# Mutations in a minibinder against a Paenibacillus DUF1934 domain-containing protein

Target sequence: MNHKQHVWIEFDSTQDNEKVSQQMAGEWYIKGKAFYITYEEQTEAGTIRHLLRYEPSELKVMRKGALESEQIYRMHERRQGYYDNRIVKLELQAYTHQLAIRDQYDQVVLGLPSKLPFSLIWEYDLFVGEQATGRFKLRLLLKEATK

Starting binder: MSKLLKLALEILKKLMSSGSLDKKMEELIKEIEELLKEYAEVSDDPEDSEKVAKEIMRRILFFLFYGVR

Predicted starting complex, target first:
């Protein structure tokens, strides 16, 4: 039985000095050699279910529902992905410059984090088809959801 | 015209023709129109015009992924 833990998630995304920050509730659990983060986003087009799977050296980010997408991130690899919102379908690639877990003392975690809080950080170049579109840096901070 | 700009405009065209024109889409279109004016102003400089084309694509991608809903 996987023990799911309720978490608060602080999401930050940076693109060329533009920063987007969001907070949401979700779940975090360890299964096998990976951890998973899940959360839902409500939109006018419907619900988007987010699933992130992290294992050492690989992050997979998936969206299902009103928006469907999948992207794999591995250090120094250009990996395929896709985006599909039923109006636009894109073939994507991401070349990853950084993928790391940092604990509450800002120290790198080499395996899976054993406790909260921790940050998941990744930085990549995004390509649409063969065209480079920009550099993105993302951070998720997971904290225990105690009221 | 930049290949990147052509791709960005194809994506925007699909969004405009297939979706409803809500307030957030109107805001995106207004931003892109201003950037297209900037593109035209620097169109004789490949480096500057490509920077503007990248910005146009970034705004579209931001709308698609993190978009205002």
């Amino acid at each position: 039985m996987n023990h799911k833990q309720h978490v608060w998630i602080e999401f930050d995304s940076t693109q060329d000095n533009e920063k987007v920050s969001q907070q949401m509730a979700g779940e975090w659990y360890i299964k096998g050699k990976a951890f998973y983060i899940t959360y839902e986003e409500q939109t006018e087009a419907g619900t988007i279910r987010h699933l992130l799977r992290y294992e050492p050296s690989e992050l997979k980010v998936m969206r299902k529902g009103a928006l469907e997408s999948e992207q794999i991130y591995r250090m120094h690899e250009r990996r395929q992905g896709y985006y599909d919102n039923r109006i636009v379908k894109l073939e994507l690639q991401a070349y990853t410059h950084q993928l790391a877990i940092r604990d509450q003392y800002d120290q790198v975690v080499l395996g899976l984090p054993s406790k909260l809080p921790f940050s998941l950080i990744w930085e990549y170049d995004l390509f649409v088809g063969e065209q480079a579109t920009g550099r993105f840096k993302l951070r998720l901070l997971l904290k225990e959801a105690t009221k | 015209m930049s290949k990147l700009l052509k791709l960005a405009l194809e994506i925007l065209k699909k969004l405009m023709s297939s979706g409803s024109l809500d307030k957030k889409m109107e805001e995106l279109i207004k931003e892109i129109e201003e950037l297209l004016k900037e593109y035209a102003e620097v169109s004789d400089d490949p480096e500057d015009s490509e920077k503007v084309a990248k910005e146009i694509m970034r705004r579209i991608l931001f709308f698609l992924f993190y978009g205002v809903r």

All structures and effects on binding were computed with a model, not measured.

## Step 1: Lys14His

Lys14, in binder helix 1, only grazed target Ile87 and Val88. Histidine reduced predicted binding relative to the starting design, which remained the reference. It grazed the same pair, so the contacts did not explain the loss.

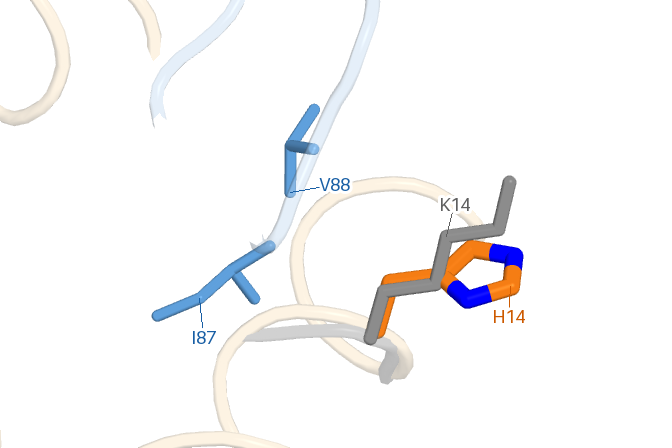
Lys14His near Ile87 and Val88, with the old side chain gray, the new one orange and target residues blue. Throughout, dashed lines are the polar contacts of just the one model drawn; the text counts only contacts that most of the models share.

## Step 2: Leu15Asp

Leu15, in helix 1, rested against target Val88. With aspartate, predicted affinity was far lower, and the binder could not be placed reliably. A charge was probably costly against this nonpolar surface.

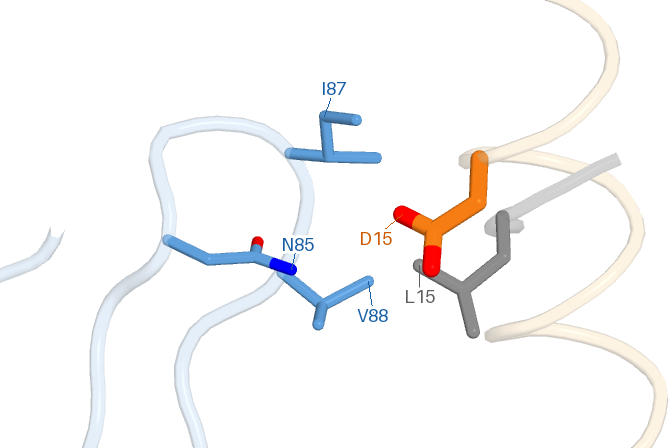
Leu15Asp with target Asn85, Ile87 and Val88.

## Step 3: Lys3Pro

Lys3, early in helix 1, brushed target Gln131. Proline left predicted binding essentially unchanged and was not retained. The marginal contact persisted, and a helix's first turn often accommodates proline.

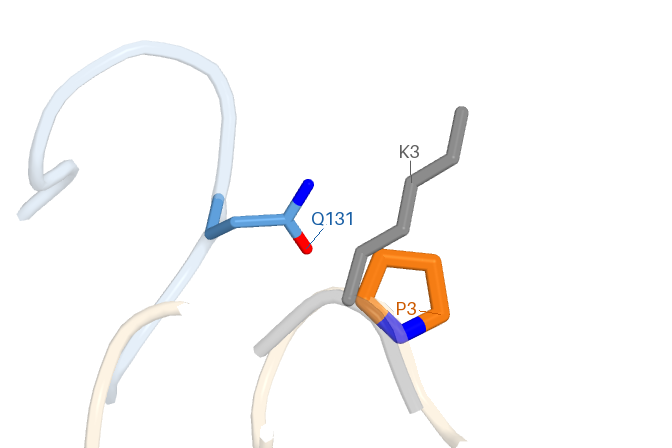
Lys3Pro beside target Gln131.

## Step 4: Lys24Arg

Lys24, in helix 2, had no stable target contact. The arginine variant was predicted to bind more tightly and became the reference. Arg24 formed a salt bridge with target Glu44, perhaps helped by its broad guanidinium group. The binder also shifted, bringing its Tyr66 against target Thr43. Binder Arg58 lost its bridge to target Glu18 but gained packing against Phe136 and a hydrogen bond to the Thr133 backbone, which may have contributed.

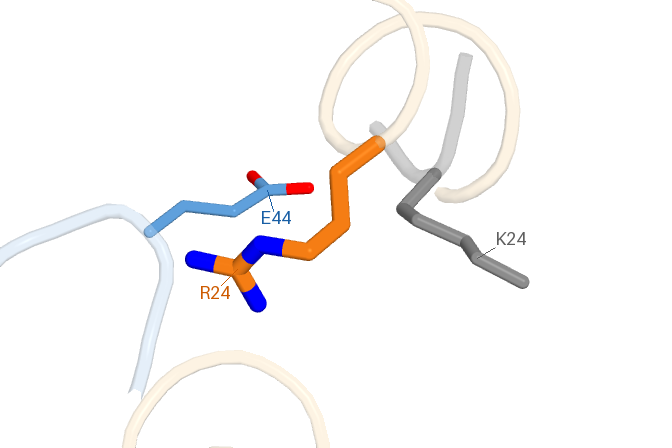
Lys24Arg with target Glu44.

## Step 5: Lys3Leu, Leu15Phe, Lys54Arg, Phe65Tyr

Lys3 grazed target Gln131 and Leu15 met target Val88; in helix 3, Lys54 lay against target Thr133, and Phe65 against target Arg63 and Tyr83. The variant scored far below the reference. Leu3 and Phe15 gained packing, Arg54 loosened, and Tyr65 exchanged target Arg63 for Leu92. The binder moved and Arg58 lost its hydrogen bond, suggesting that added bulk disturbed the fit.

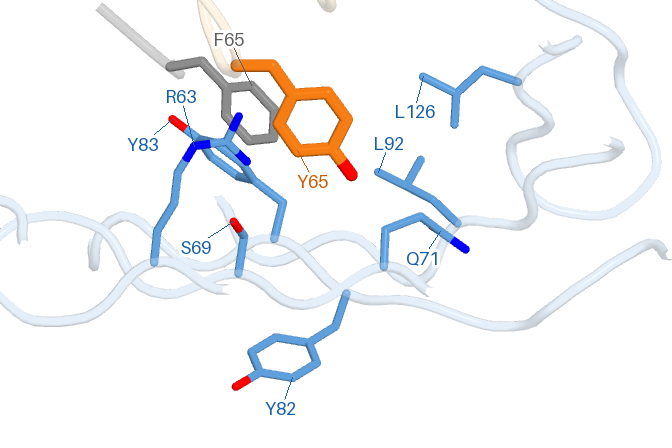
Phe65Tyr among target Arg63, Tyr83 and Leu92.

## Step 6: Ile11Val

Ile11, in helix 1, packed against target Val88 and Leu90. Valine was predicted to be highly damaging. One carbon smaller, it hardly reached either residue, and binder Arg58 left target Phe136. This hydrophobic patch apparently needed isoleucine's reach.

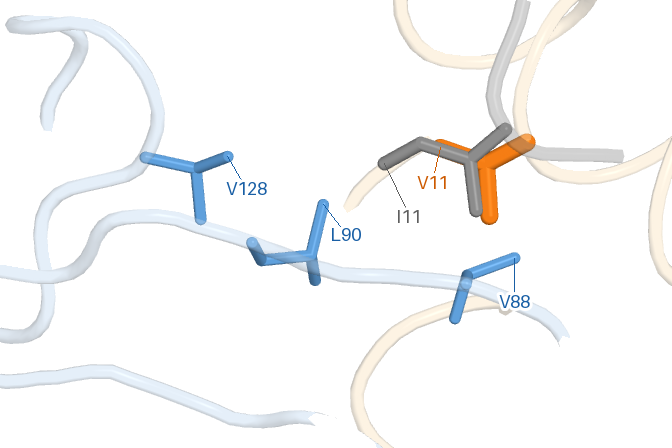
Ile11Val facing target Val88, Leu90 and Val128.

## Step 7: Ile11Arg, Lys14His, Glu55Ala, Leu64Met

Ile11 and, marginally, Lys14 met the patch around target Val88. In helix 3, Glu55 sat near target Glu18, while Leu64 held target Tyr83 through packing and a backbone hydrogen bond. Predicted binding fell sharply, and no reliable complex emerged. Charged Arg11 in a hydrophobic site was a plausible cause, although it was not tested alone.

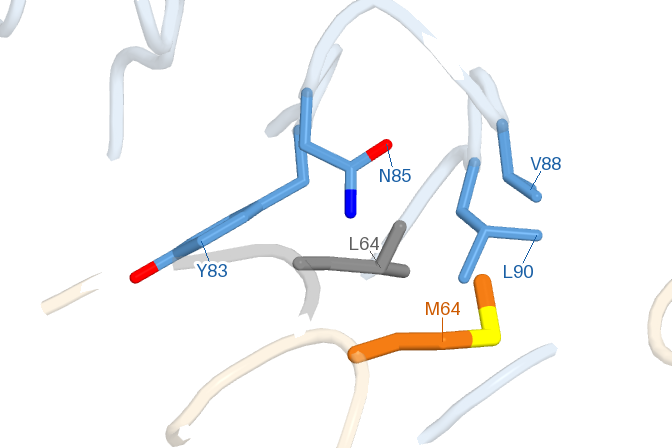
Leu64Met with target Tyr83, Val88 and Leu90.

## Step 8: Arg59Lys, Leu64Phe, Val68Glu, Arg69Gln

Arg59, in helix 3, paired with target Glu18, and Leu64 with target Tyr83. In the binder's tail, Val68 touched target Phe11, Ser13 and Val20, and Arg69 touched target Arg63, Leu126 and Phe136. The variant was predicted to bind much more weakly. Phe64 packed more broadly in a shifted complex, but Lys59 and Gln69 disengaged and Glu68 made only glancing contact. Losing the tail's packing and several salt bridges probably outweighed any gain.

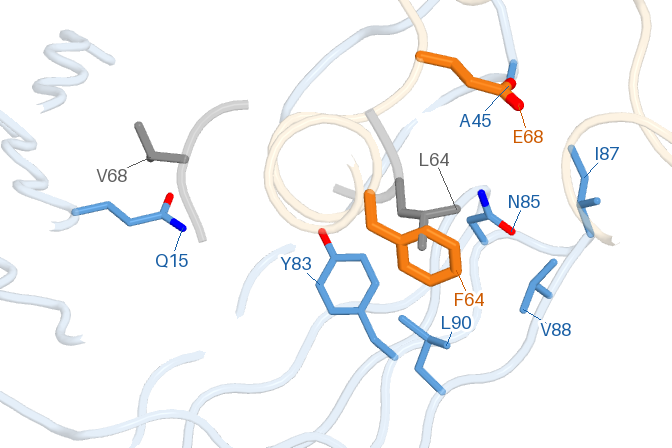
Leu64Phe and Val68Glu with target Gln15, Ala45, Tyr83 and Val88.

## Step 9: Ser17Asn, Leu21Phe, Arg24Lys, Asp48Glu

Ser17 (helix 1), Leu21 (the following loop) and Asp48 (helix 3) lacked lasting target contacts, whereas Arg24 bridged to target Glu44. Predicted affinity was much lower. None of the replacements engaged the target. Undoing Lys24Arg likely contributed, but the contacts did not explain so large a drop.

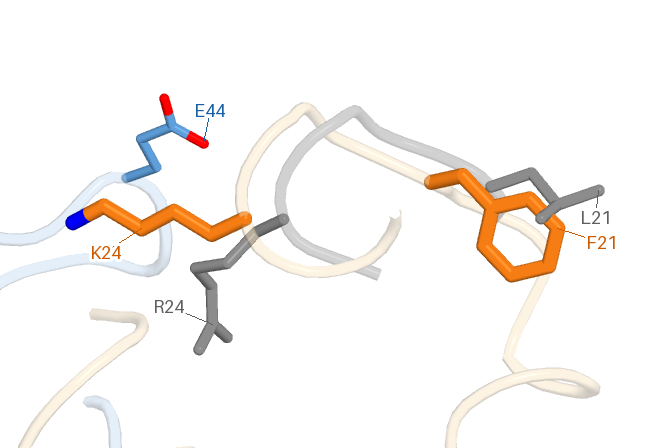
Arg24Lys and Leu21Phe with target Glu44.

## Step 10: Met25Phe, Glu50Asn, Arg59Lys, Val68Gly

Met25 (helix 2) and Glu50 (helix 3) had no regular target partners; Arg59 paired with target Glu18, and Val68 covered target Phe11, Ser13 and Val20. The combination scored below the reference. Lys59 kept the salt bridge, but Gly68 lost contact and the binder shifted, possibly for lack of a side chain to anchor the tail.

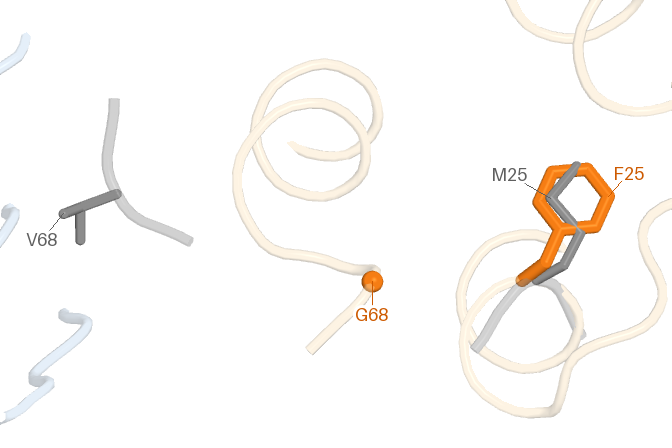
Val68Gly and Met25Phe, with the old binder overlaid on the new pose and no target residue close enough to draw.

## Step 11: Leu15Tyr, Leu64Trp, Phe65Thr, Val68Leu

Leu15 contacted target Val88, Leu64 and Phe65 shared target Tyr83, and Val68 lay by target Phe11. Together the mutations greatly reduced predicted binding. Tyr15 hydrogen-bonded to target Asn85 and Trp64 added packing, but Thr65 moved to target Phe136 and Leu68 to target Arg63 and Tyr83. Redistributing bulk may have displaced the end of helix 3.

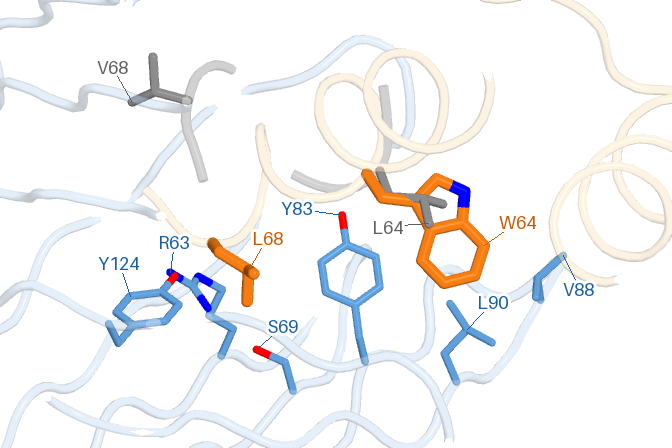
Val68Leu and Leu64Trp near target Arg63, Tyr83 and Val88, with the old binder overlaid on the new pose.

## Step 12: Leu7Tyr

Leu7, in helix 1, lay against target Val128 and Gln131. Tyrosine gave a far lower predicted affinity. It retained only Val128, while binder Ile11, Arg24 and Arg58 lost target Val88, Glu44 and Phe136, respectively. The ring was probably too large to fit without disturbing other contacts.

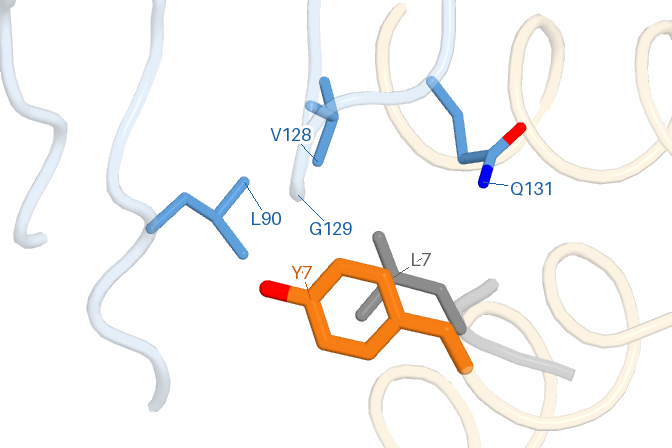
Leu7Tyr beside target Leu90, Val128 and Gln131.

## Step 13: Lys3Glu, Met57Tyr, Phe65Gln, Arg69Gly

Lys3 skimmed target Gln131, Met57 (helix 3) covered target Val128 and Thr133, and Phe65 and Arg69 both met target Arg63. This set was predicted to be severely damaging. Tyr57 preserved its partners, but in the shifted complex Gln65 left target Tyr83 and hydrogen-bonded to Glu41 and Arg63, while Gly69 scarcely touched the target. The polar bonds seemingly could not replace lost packing.

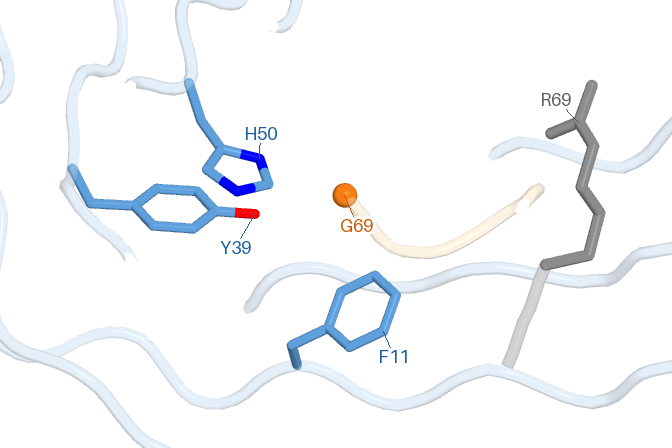
Arg69Gly near target Phe11, Tyr39 and His50, with the old binder overlaid on the new pose.

## Step 14: Lys54Asn, Glu55Ile, Leu61Lys, Phe65Tyr

Along helix 3, Lys54 touched target Thr133, Glu55 neighbored target Glu18, Leu61 covered target Val128 and Thr133, and Phe65 met target Arg63 and Tyr83. The variant scored far below the reference, and its placement was uncertain. Burying a charge at position 61 was one possible cause.

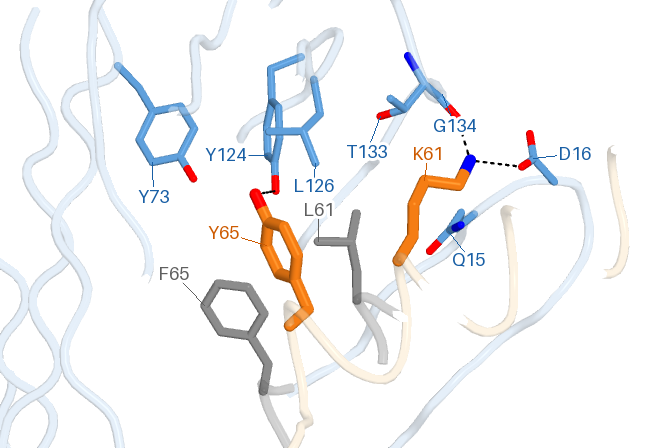
Phe65Tyr and Leu61Lys with target Tyr124, Leu126 and Thr133.

## Step 15: Leu7Tyr, Arg24Ser, Lys54Asn, Arg69Leu

The original residues' target partners included Val128, Glu44, Thr133 and Arg63, respectively. Predicted binding was again greatly reduced. Ser24 made no salt bridge, and Asn54 and Leu69 kept only faint contacts. Binder Ile11 lost target Val88, as with Leu7Tyr alone, so that mutation may have sufficed.

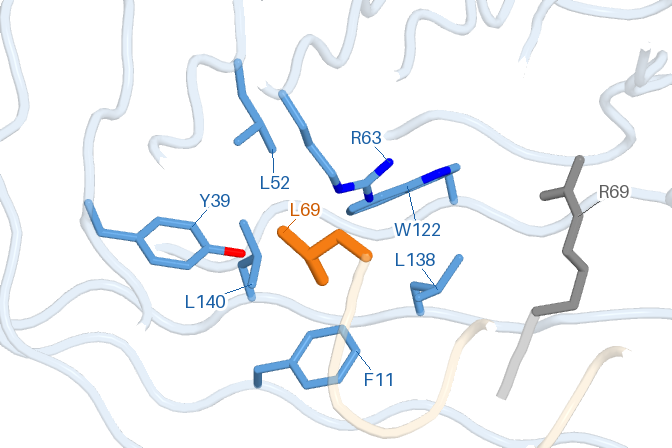
Arg69Leu near target Phe11, Arg63 and Trp122, with the old binder overlaid on the new pose.

## Step 16: Leu7Ile, Leu61Gln, Tyr66Glu, Arg69Tyr

Leu7 and Leu61 shared target Val128, Tyr66 (helix 3) touched target Thr43 and Ala45, and Arg69 met target Arg63, Leu126 and Phe136. The variant was predicted to bind more weakly. Ile7 kept its contacts, Gln61 hydrogen-bonded to target Thr133 but left Val128, and Tyr69 reached target Tyr83 and Leu92. Repulsion between Glu66 and target Glu41 may have helped offset the new interactions.

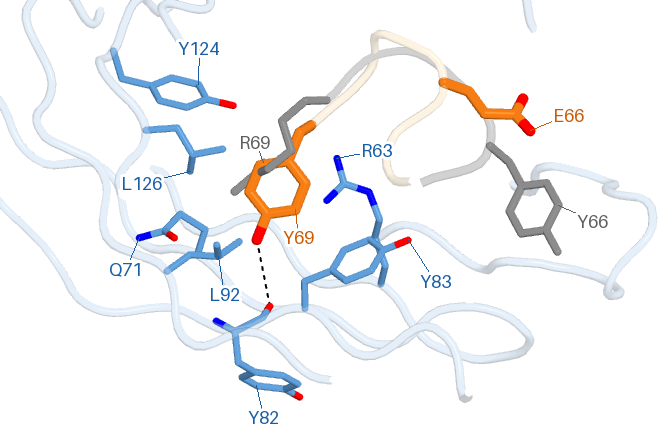
Arg69Tyr and Tyr66Glu with target Tyr82, Tyr83, Leu92 and Tyr124.

## Step 17: Ser18Ala, Asp48Lys, Glu55Lys, Phe65Leu

Ser18 (helix 1) touched target Ile87, Asp48 had no stable partner, Glu55 lay near the like-charged target Glu18, and Phe65 met target Arg63 and Tyr83. Predicted affinity was higher, and this variant became the reference.

Ala18 kept its contact, Lys48 made none, and Lys55 grazed target Asp16. Leu65 stayed on target Tyr83 and formed a backbone hydrogen bond to Arg63. As the binder shifted, its Leu61 gained target Leu126 and its Arg58 gained target Gly134, although Arg24 lost its salt bridge and binder Glu31 approached target Glu18. Relieved repulsion at position 55 and a better fit at 65 were plausible reasons, but neither was isolated.

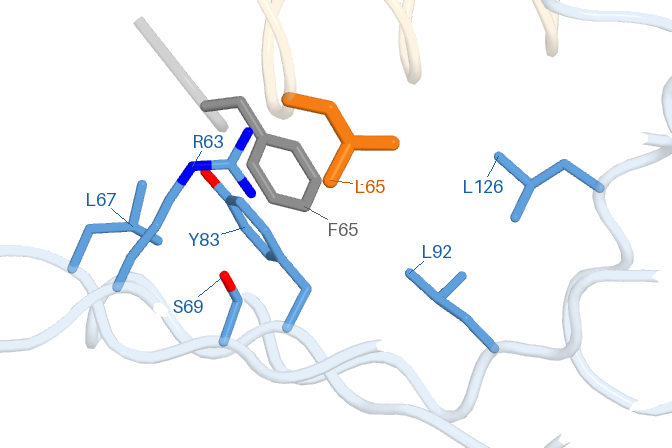
Phe65Leu among target Arg63, Tyr83 and Leu126.

## Step 18: Arg59Lys

Arg59 still formed a salt bridge with target Glu18. Lysine was predicted to be tolerated, with no clear gain, and the reference stood. The bridge survived, suggesting that either positive side chain served.

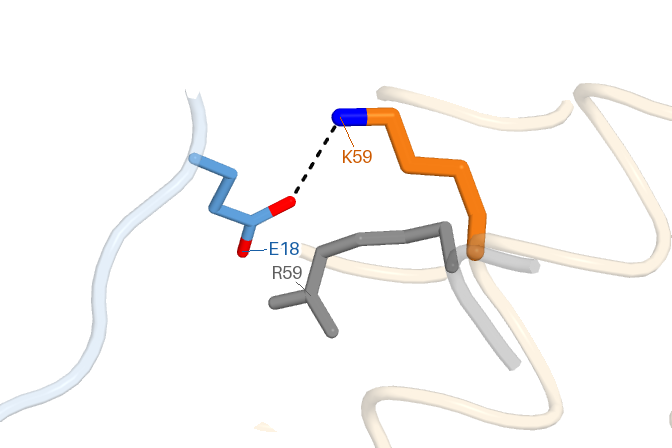
Arg59Lys with target Glu18.

## Step 19: Lys14Glu, Ser20His, Asp22Glu, Leu64Ala

Lys14 brushed target Ile87 and Val88. In the loop after helix 1, Ser20 grazed target Glu44 and Asp22 had no steady partner, while Leu64 in helix 3 held target Tyr83. Predicted binding dropped steeply, leaving no dependable bound structure. Lost packing at position 64 was a possible cause, although the other mutations could have contributed.

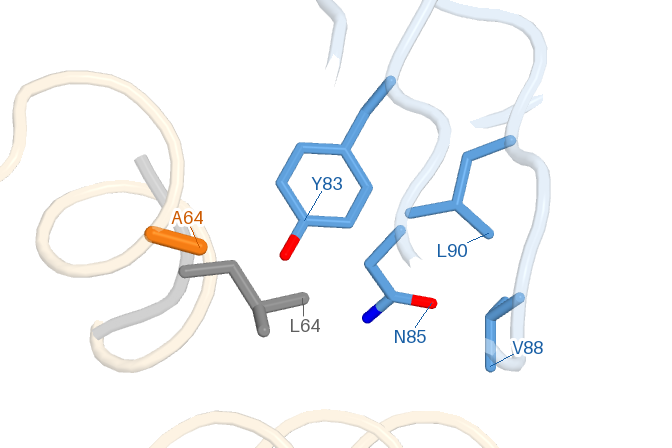
Leu64Ala with target Tyr83, Val88 and Leu90.

## Final design and target preferences

The best design came from step 17. It carried Ser18Ala, Lys24Arg, Asp48Lys, Glu55Lys and Phe65Leu, and was predicted to bind far more tightly than the start.

Final binder: MSKLLKLALEILKKLMSAGSLDKRMEELIKEIEELLKEYAEVSDDPEKSEKVAKKIMRRILFFLLYGVR

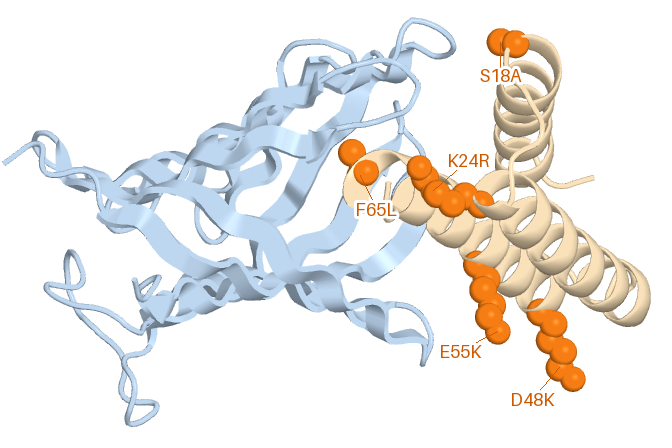
The final complex, with the target pale blue, the binder pale orange and side chains that differ from the start as orange spheres.

The predictions favored closely fitted aliphatic side chains on helix 1: Leu7 against target Val128, Ile11 against target Val88 and Leu90, and Leu15 against target Val88. On helix 3, nonpolar Met57 and Leu61 covered the area around target Thr133, and Leu64 and Leu65 held target Tyr83. Aromatic Phe62 and Tyr66 lay on the strands around target Phe136, and the tail's Val68 met target Gln22.

Positive binder residues suited the target's acidic edge, with Arg58 facing Asp16 and arginine or lysine at 59 facing Glu18. Arginine was favored over lysine at 24, although its salt bridge did not persist. The predictions argued against shortening Ile11 or introducing Tyr7, His14 or Asp15. Less certainly, because the mutations came in groups, they disfavored charges at binder positions 11, 61, 66 and 68, replacing Leu64, and stripping the tail of its packing.